# Designing a minibinder against a Hymenobacter DinB family protein

The target was a DinB family protein from Hymenobacter. Its site combined a helical face bearing acidic residues and histidines with hydrophobic strand residues and nearby loops. All structures and binding effects here were predicted by a model, not measured.

Target sequence: MFSDSLTSRAGIPEALQRLEEMVSLLNTHFLSFSPTELEEASAPGKWSRKQLLGHLLDSAANNHRRFVLCQTEDGPHRMVAYQQDDWVRLGAYQATPAADLLTFWTLYNQQLMRLIAQIPAEALSNQVIFENGYTVTLGWLIEDYAMHLEHHVRQILQQ

Starting 64-residue binder: MRELTEREKRKIAFEKVVEELGLDPYDSNNFFPLLEAFLAKGYTEKEFKQEYFEATDGKAAPWL

Modelled complex:
Amino acid sequence: MFSDSLTSRAGIPEALQRLEEMVSLLNTHFLSFSPTELEEASAPGKWSRKQLLGHLLDSAANNHRRFVLCQTEDGPHRMVAYQQDDWVRLGAYQATPAADLLTFWTLYNQQLMRLIAQIPAEALSNQVIFENGYTVTLGWLIEDYAMHLEHHVRQILQQ
Amino acid sequence: MRELTEREKRKIAFEKVVEELGLDPYDSNNFFPLLEAFLAKGYTEKEFKQEYFEATDGKAAPWL
């Protein structure tokens, strides 16, 4: 079991603030890139800016399920990983208008922030079990979601 | 030579943990063993995640 600092409620307000800041940051800058800049790979074999945003949509969808199931299932939630490259490849993100992609991502994360804000403090200690047997908490997973989102927002913006 | 920033010291510590354990950060099974070793050096989990996401381009954790 990880330390109590990983399950602290003090981390949830910080995670929500981070999510709000990153949503605002990307909305300020994303559409100032040209279509070419949004669709070109950053390097051979890497995702484009639109594909990175699509990956963040995939992350939102998978974690949305986990945040709910962690609160509804009896006992620890057994988390299932997903094939990130397949999801981006099949997601049609390069063909989607950038403004639509940004709007969807924005609204979905705003809804996730509402969901997260309503989680009862006692539920934050609900256990999540990884495929390799490691156990974390719902609170940990929420903090991890926010940090991962920030990483990719900054990657898109090259900050 | 200039003094290393705290972030640069932390990045070096992360790289040393990876080298010492011989655990590829891109193998998601190594996330928690690397985390445990990094915590043992006196760093926080948030500091570990910053270095881990940087080293793996944010992709190596398949739950993400």

Each design was built on, and compared with, the best one so far, called the reference.

## Helix 3 and the following loop

The first design combined E45R and K49E. Binder E45 had touched target L6 and W140, while K49 had touched W140 and M147 and paired with D144. The mutations rendered the binder far more potent in the prediction, and both were kept. R45 formed a salt bridge with target E143 and hydrogen-bonded to the W140 backbone, plausibly outweighing the placement of E49 near like-charged D144, though neither mutation was isolated.

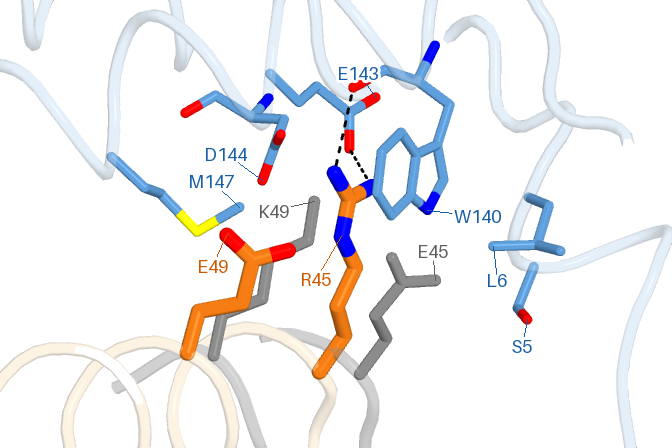
E45R and K49E, with old side chains gray, new ones orange and target residues, including W140, E143 and D144, blue. Throughout, dashed lines are the polar contacts of just the one model drawn; the text follows the consensus of the predictions, so the two can differ.

A60P replaced a loop alanine that had no lasting target contact. The predicted effect was unfavorable for binding. Proline found no partner either, and binder D57 lost its hydrogen bond to target Q155, perhaps because the stiffer loop sat differently.

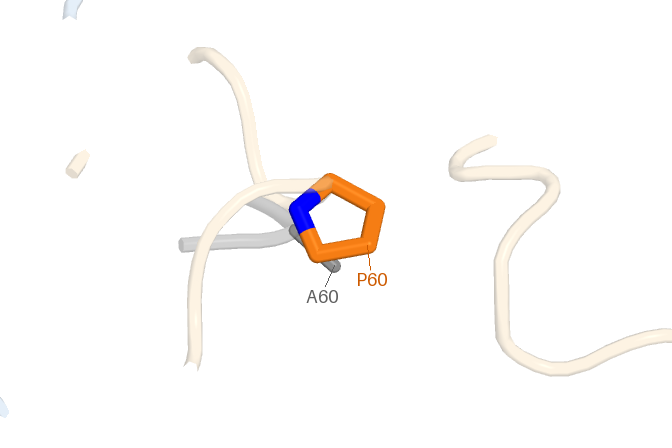
A60P, with no target residue near enough to draw.

E49R replaced the glutamate beside target D144 and M147. Upon this mutation, the complex was predicted to form less readily. Arginine made a salt bridge with D144, while binder L64 lost contact with that residue. Charge pairing alone did not explain the result.

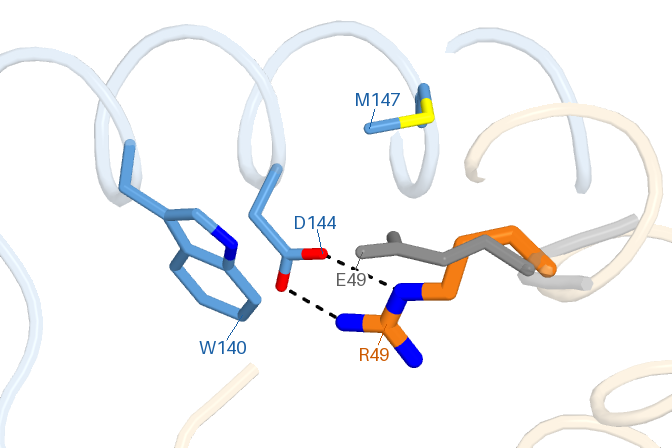
E49R beside target W140, D144 and M147.

## The C-terminal tail and its partners

W63P and L64F came together. Binder W63 had touched target M79 and F130 and hydrogen-bonded to D144, while L64 lay against D144 and H148. For this variant, predicted affinity fell. Both replacements retained that packing, but the D144 hydrogen bond and neighboring contacts with target A81 and Q84 disappeared, suggesting a less well seated tail.

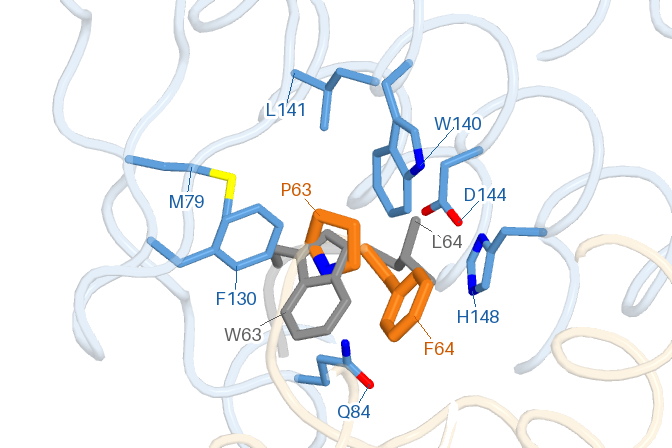
W63P and L64F among target M79, F130, D144 and H148.

L64Q changed only the leucine against target D144 and H148. When it was introduced, modelled binding improved, making this the reference. Glutamine kept the backbone hydrogen bonds to target S59 and Y82 and added a bond to D144, so its amide probably suited this polar spot. Binder K46 also gained a salt bridge with target E150.

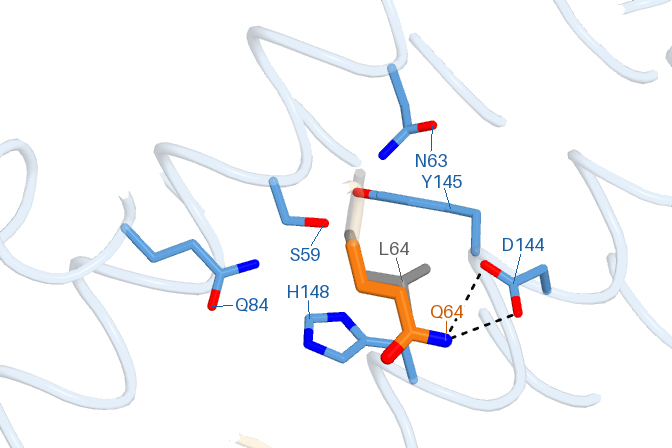
L64Q near target S59, D144 and H148.

Q64F then replaced that amide, the partner of target D144, with an aromatic ring. The model indicated a probable impairment. Phenylalanine packed against the same residues but could not supply the side-chain hydrogen bond, and the bridge from binder K46 to target E150 also went. Either loss may have mattered.

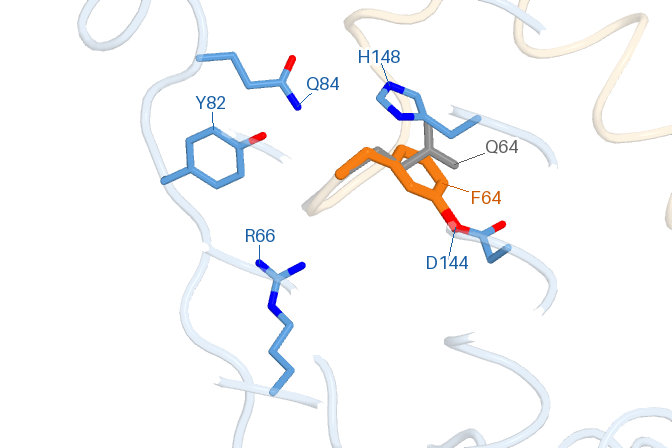
Q64F near target Y82, D144 and H148.

N29T and Q64H altered an asparagine that grazed target N132 and the glutamine bonded to D144. They rendered the binder less potent in the model. T29 stayed peripheral and H64 still bonded to D144, so that bond was evidently not sufficient. As with Q64F, binder K46 lost target E150 and binder P62 lost target Q84, hinting that rings here disturbed the wider fit.

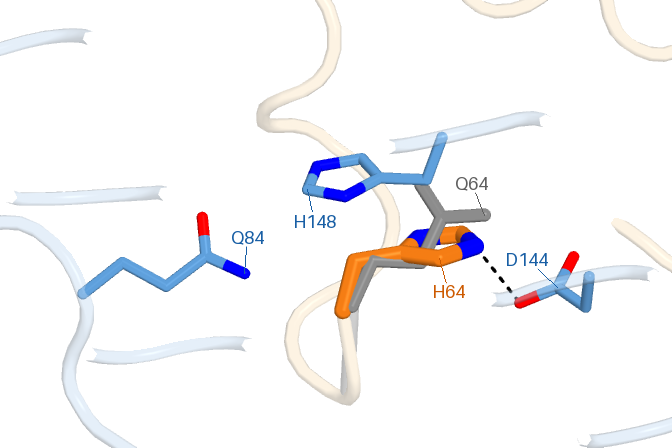
Q64H beside target Q84, D144 and H148.

Next came K46Y with Q64E. Binder K46 had touched target M147 and paired with E150, but sat near positive R18; Q64 had bonded to target D144. The computed effect was favorable for binding, and both were carried forward. Y46 lay against target R18, M147 and E150 and hydrogen-bonded to E150, probably relieving repulsion. E64 gained a backbone bond to target N63 but put its charge near D144, leaving its own contribution uncertain.

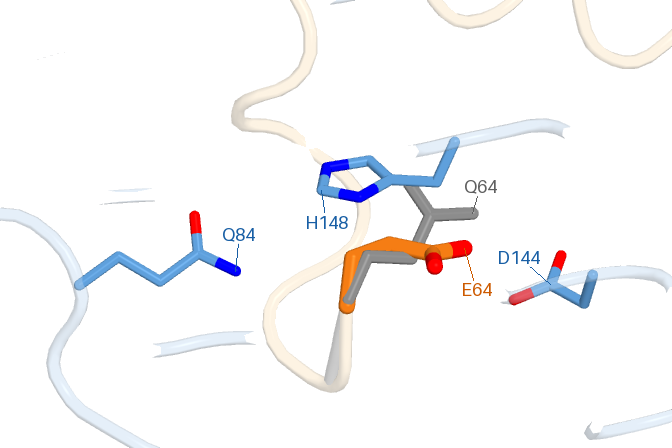
Q64E beside target Q84, D144 and H148.

## The loop and the helical faces

One design combined L39Q, D57A, K59G and A61P. Binder L39 had no stable contact, D57 engaged target K46 and Q155, K59 paired with target D85, and the A61 backbone bonded to target Q84. Upon these mutations, the complex was expected to form less readily. P61 preserved the backbone bond, but both salt bridges vanished, a likely cost.

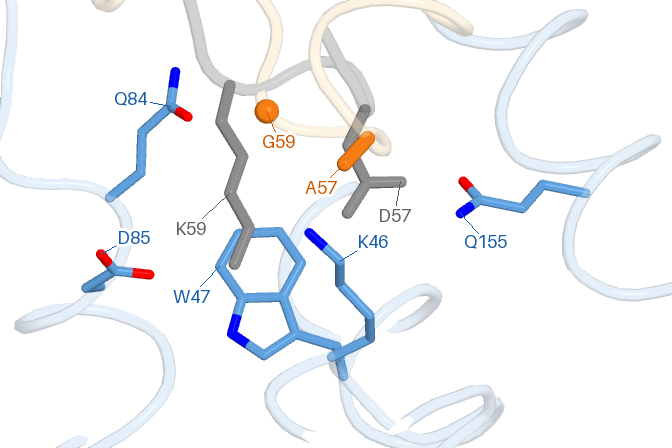
D57A and K59G near target K46, D85 and Q155.

F53Y and A60P changed a ring resting on target H148 and H151 and the still unengaged alanine. For this variant, predicted affinity stayed about level, and the reference stood. Y53 touched only H151, while P60 reached target H152. Loop contacts with target Q155 and D85 were lost, so gains and losses may have cancelled.

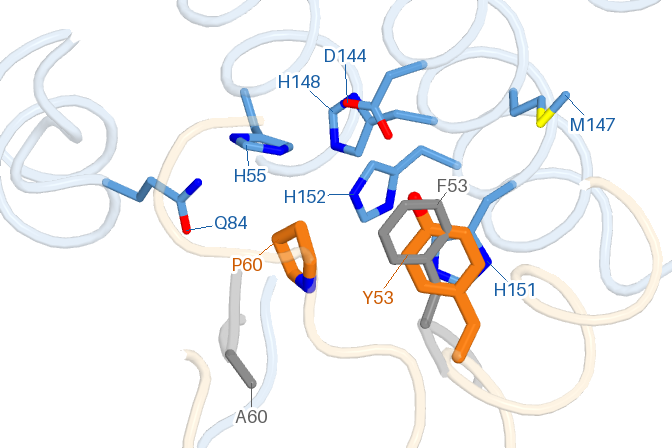
F53Y and A60P near target H148, H151 and H152.

E54S and D57V replaced a glutamate that skimmed target H151 and the aspartate holding target K46 and Q155. When they were introduced, predicted binding weakened. S54 remained marginal and V57 only brushed target K46, again pointing to the aspartate's polar interactions.

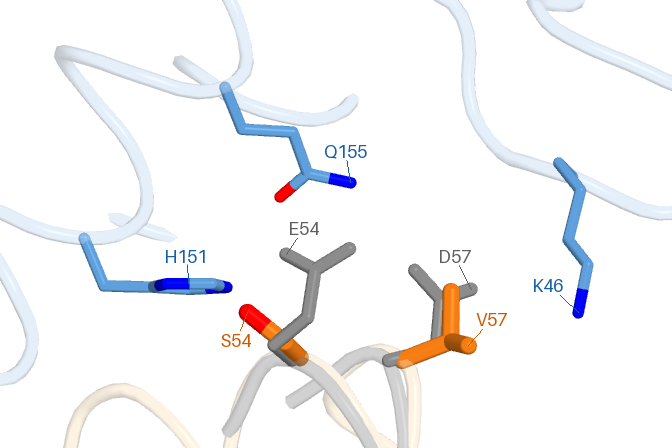
E54S and D57V near target K46, H151 and Q155.

F53Y was then made alone, at the ring contacting target H148 and H151. It was computed to be a probable impairment. Tyrosine kept both contacts, although binder D57 lost its bond to target Q155. The contacts explained little, but comparison with the earlier pair suggested that A60P had offset a cost of tyrosine.

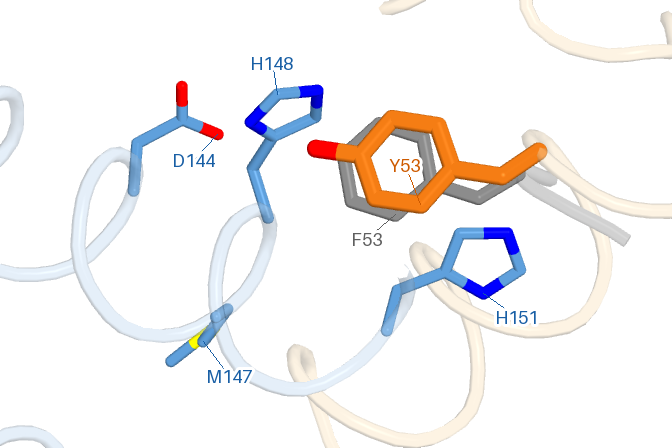
F53Y beside target M147, H148 and H151.

F31H, P33N, L39M and K59Y followed. Binder F31 had rested on target W140, P33 on Y134, and K59 had paired with D85; L39 had no regular partner. The set rendered the binder less potent in the prediction. H31 still met W140, but N33 left Y134 and Y59 gave up the salt bridge, so lost packing and lost charge pairing were both plausible causes.

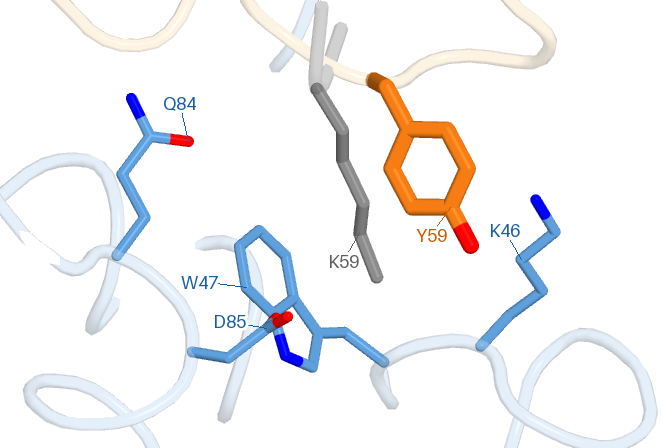
K59Y near target K46, W47 and D85.

F53E and D57T changed the ring on target H148 and H151 and the aspartate engaging target K46 and Q155. The predicted effect was strongly unfavorable for binding. E53 touched only H151, and T57 hydrogen-bonded to target K46 without a salt bridge. Giving up aromatic packing and a charge pair together probably accounted for the large drop.

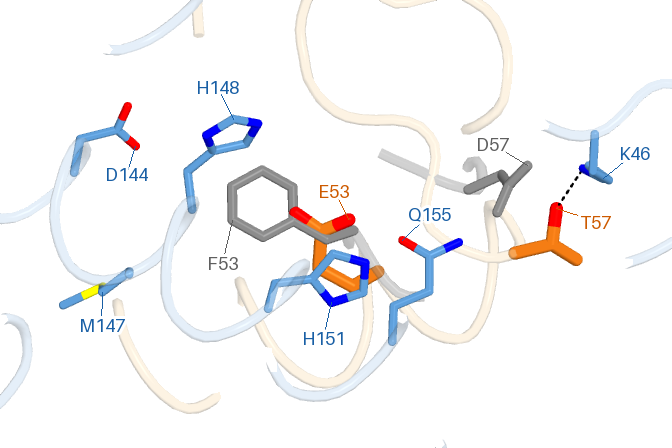
F53E and D57T near target K46, H148, H151 and Q155.

F32I came with E49W. Binder F32 had nestled among target F130, Y134, V136 and W140, with E49 beside D144 and M147. Upon these mutations, the modelled complex formed far less readily. I32 no longer reached V136. W49 bonded to D144, but binder Y46 lost its contact with target R18 and its bond to E150. An underfilled hydrophobic patch, crowding by tryptophan, or both could have been responsible.

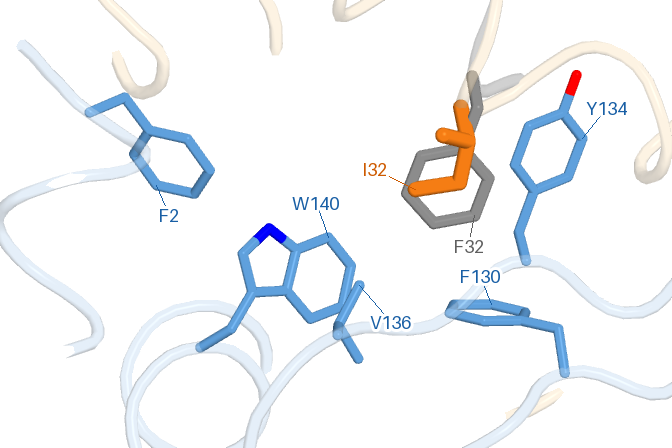
F32I among target F130, Y134, V136 and W140.

Another design combined E49K, F53Y, A60P and A61L. Binder E49 had faced target D144, F53 had touched H148 and H151, A60 had lacked a partner, and the A61 backbone had bonded to Q84. For this variant, predicted affinity rose, and it became the reference. K49 paired with target D144, Y53 kept H151, and L61 kept the backbone bond. P60 now sat among target W47, H55, Q84 and H152, while binder G58 gained a backbone bond to H151. A better seated loop and matched charges probably helped, though no mutation could be credited alone.

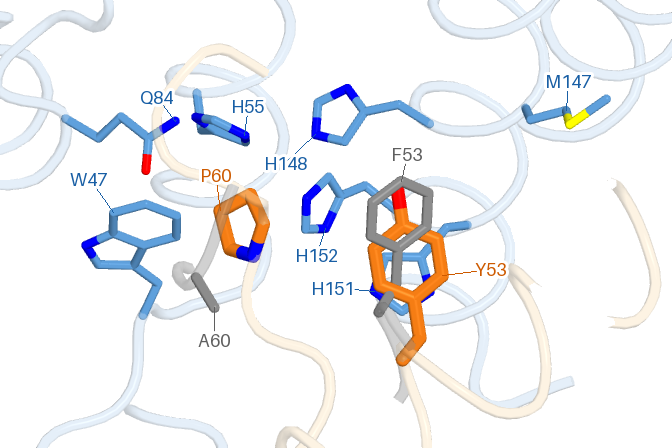
F53Y and A60P among target W47, H55, Q84, H151 and H152.

R45N, K49R, G58H and E64H were then combined. Binder R45 had engaged target W140 and E143, K49 had paired with D144, G58 had bonded to H151, and E64 had rested on H148. When these were introduced, computed binding weakened. R49 kept the salt bridge, and H58 and H64 bonded to target H151 and D144, respectively. However, N45 touched only target M147 and P60 slipped off H152, losses that may have dominated.

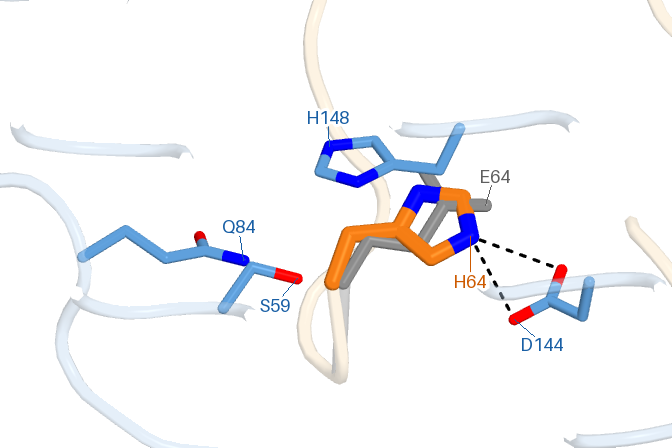
E64H near target S59, Q84, D144 and H148.

## The whole interface

The best design was the one that added E49K, F53Y, A60P and A61L. Overall it carried E45R, K46Y, F53Y, A60P, A61L and L64E, with position 49 back to lysine. It was predicted to bind far better than the start, with a confidently modelled interface.

Final sequence: MRELTEREKRKIAFEKVVEELGLDPYDSNNFFPLLEAFLAKGYTRYEFKQEYYEATDGKPLPWE

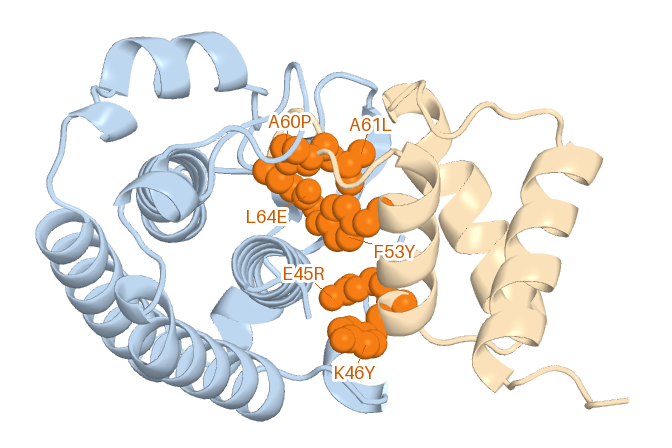
The final complex, with the target pale blue, the binder pale orange and side chains that differ from the start as orange spheres.

On the binder's helices, the predictions favored F31, F32 and P33 over the hydrophobic patch around target Y134 and W140, arginine at 45 toward target E143, and tyrosine at 46 between target R18 and E150. Lysine at 49 fitted beside target D144, and an aromatic ring at 53 against target H151. Most of these preferences came from combined mutations.

In the loop and tail, they favored aspartate at 57 for target K46, tryptophan at 63 on target M79 and F130, and backbone hydrogen bonds to target S59, Y82 and Q84. Position 64 did best with glutamine, or glutamate alongside Y46. Proline at 60 appeared useful only where it reached the target.

The predictions argued against removing the charge at 57, shrinking the aromatic side chains, placing arginine or tryptophan at 49, or putting a ring at 64. They also favored judging neighbors together: F53Y and A60P each lowered predicted binding alone, yet both belonged to the best design.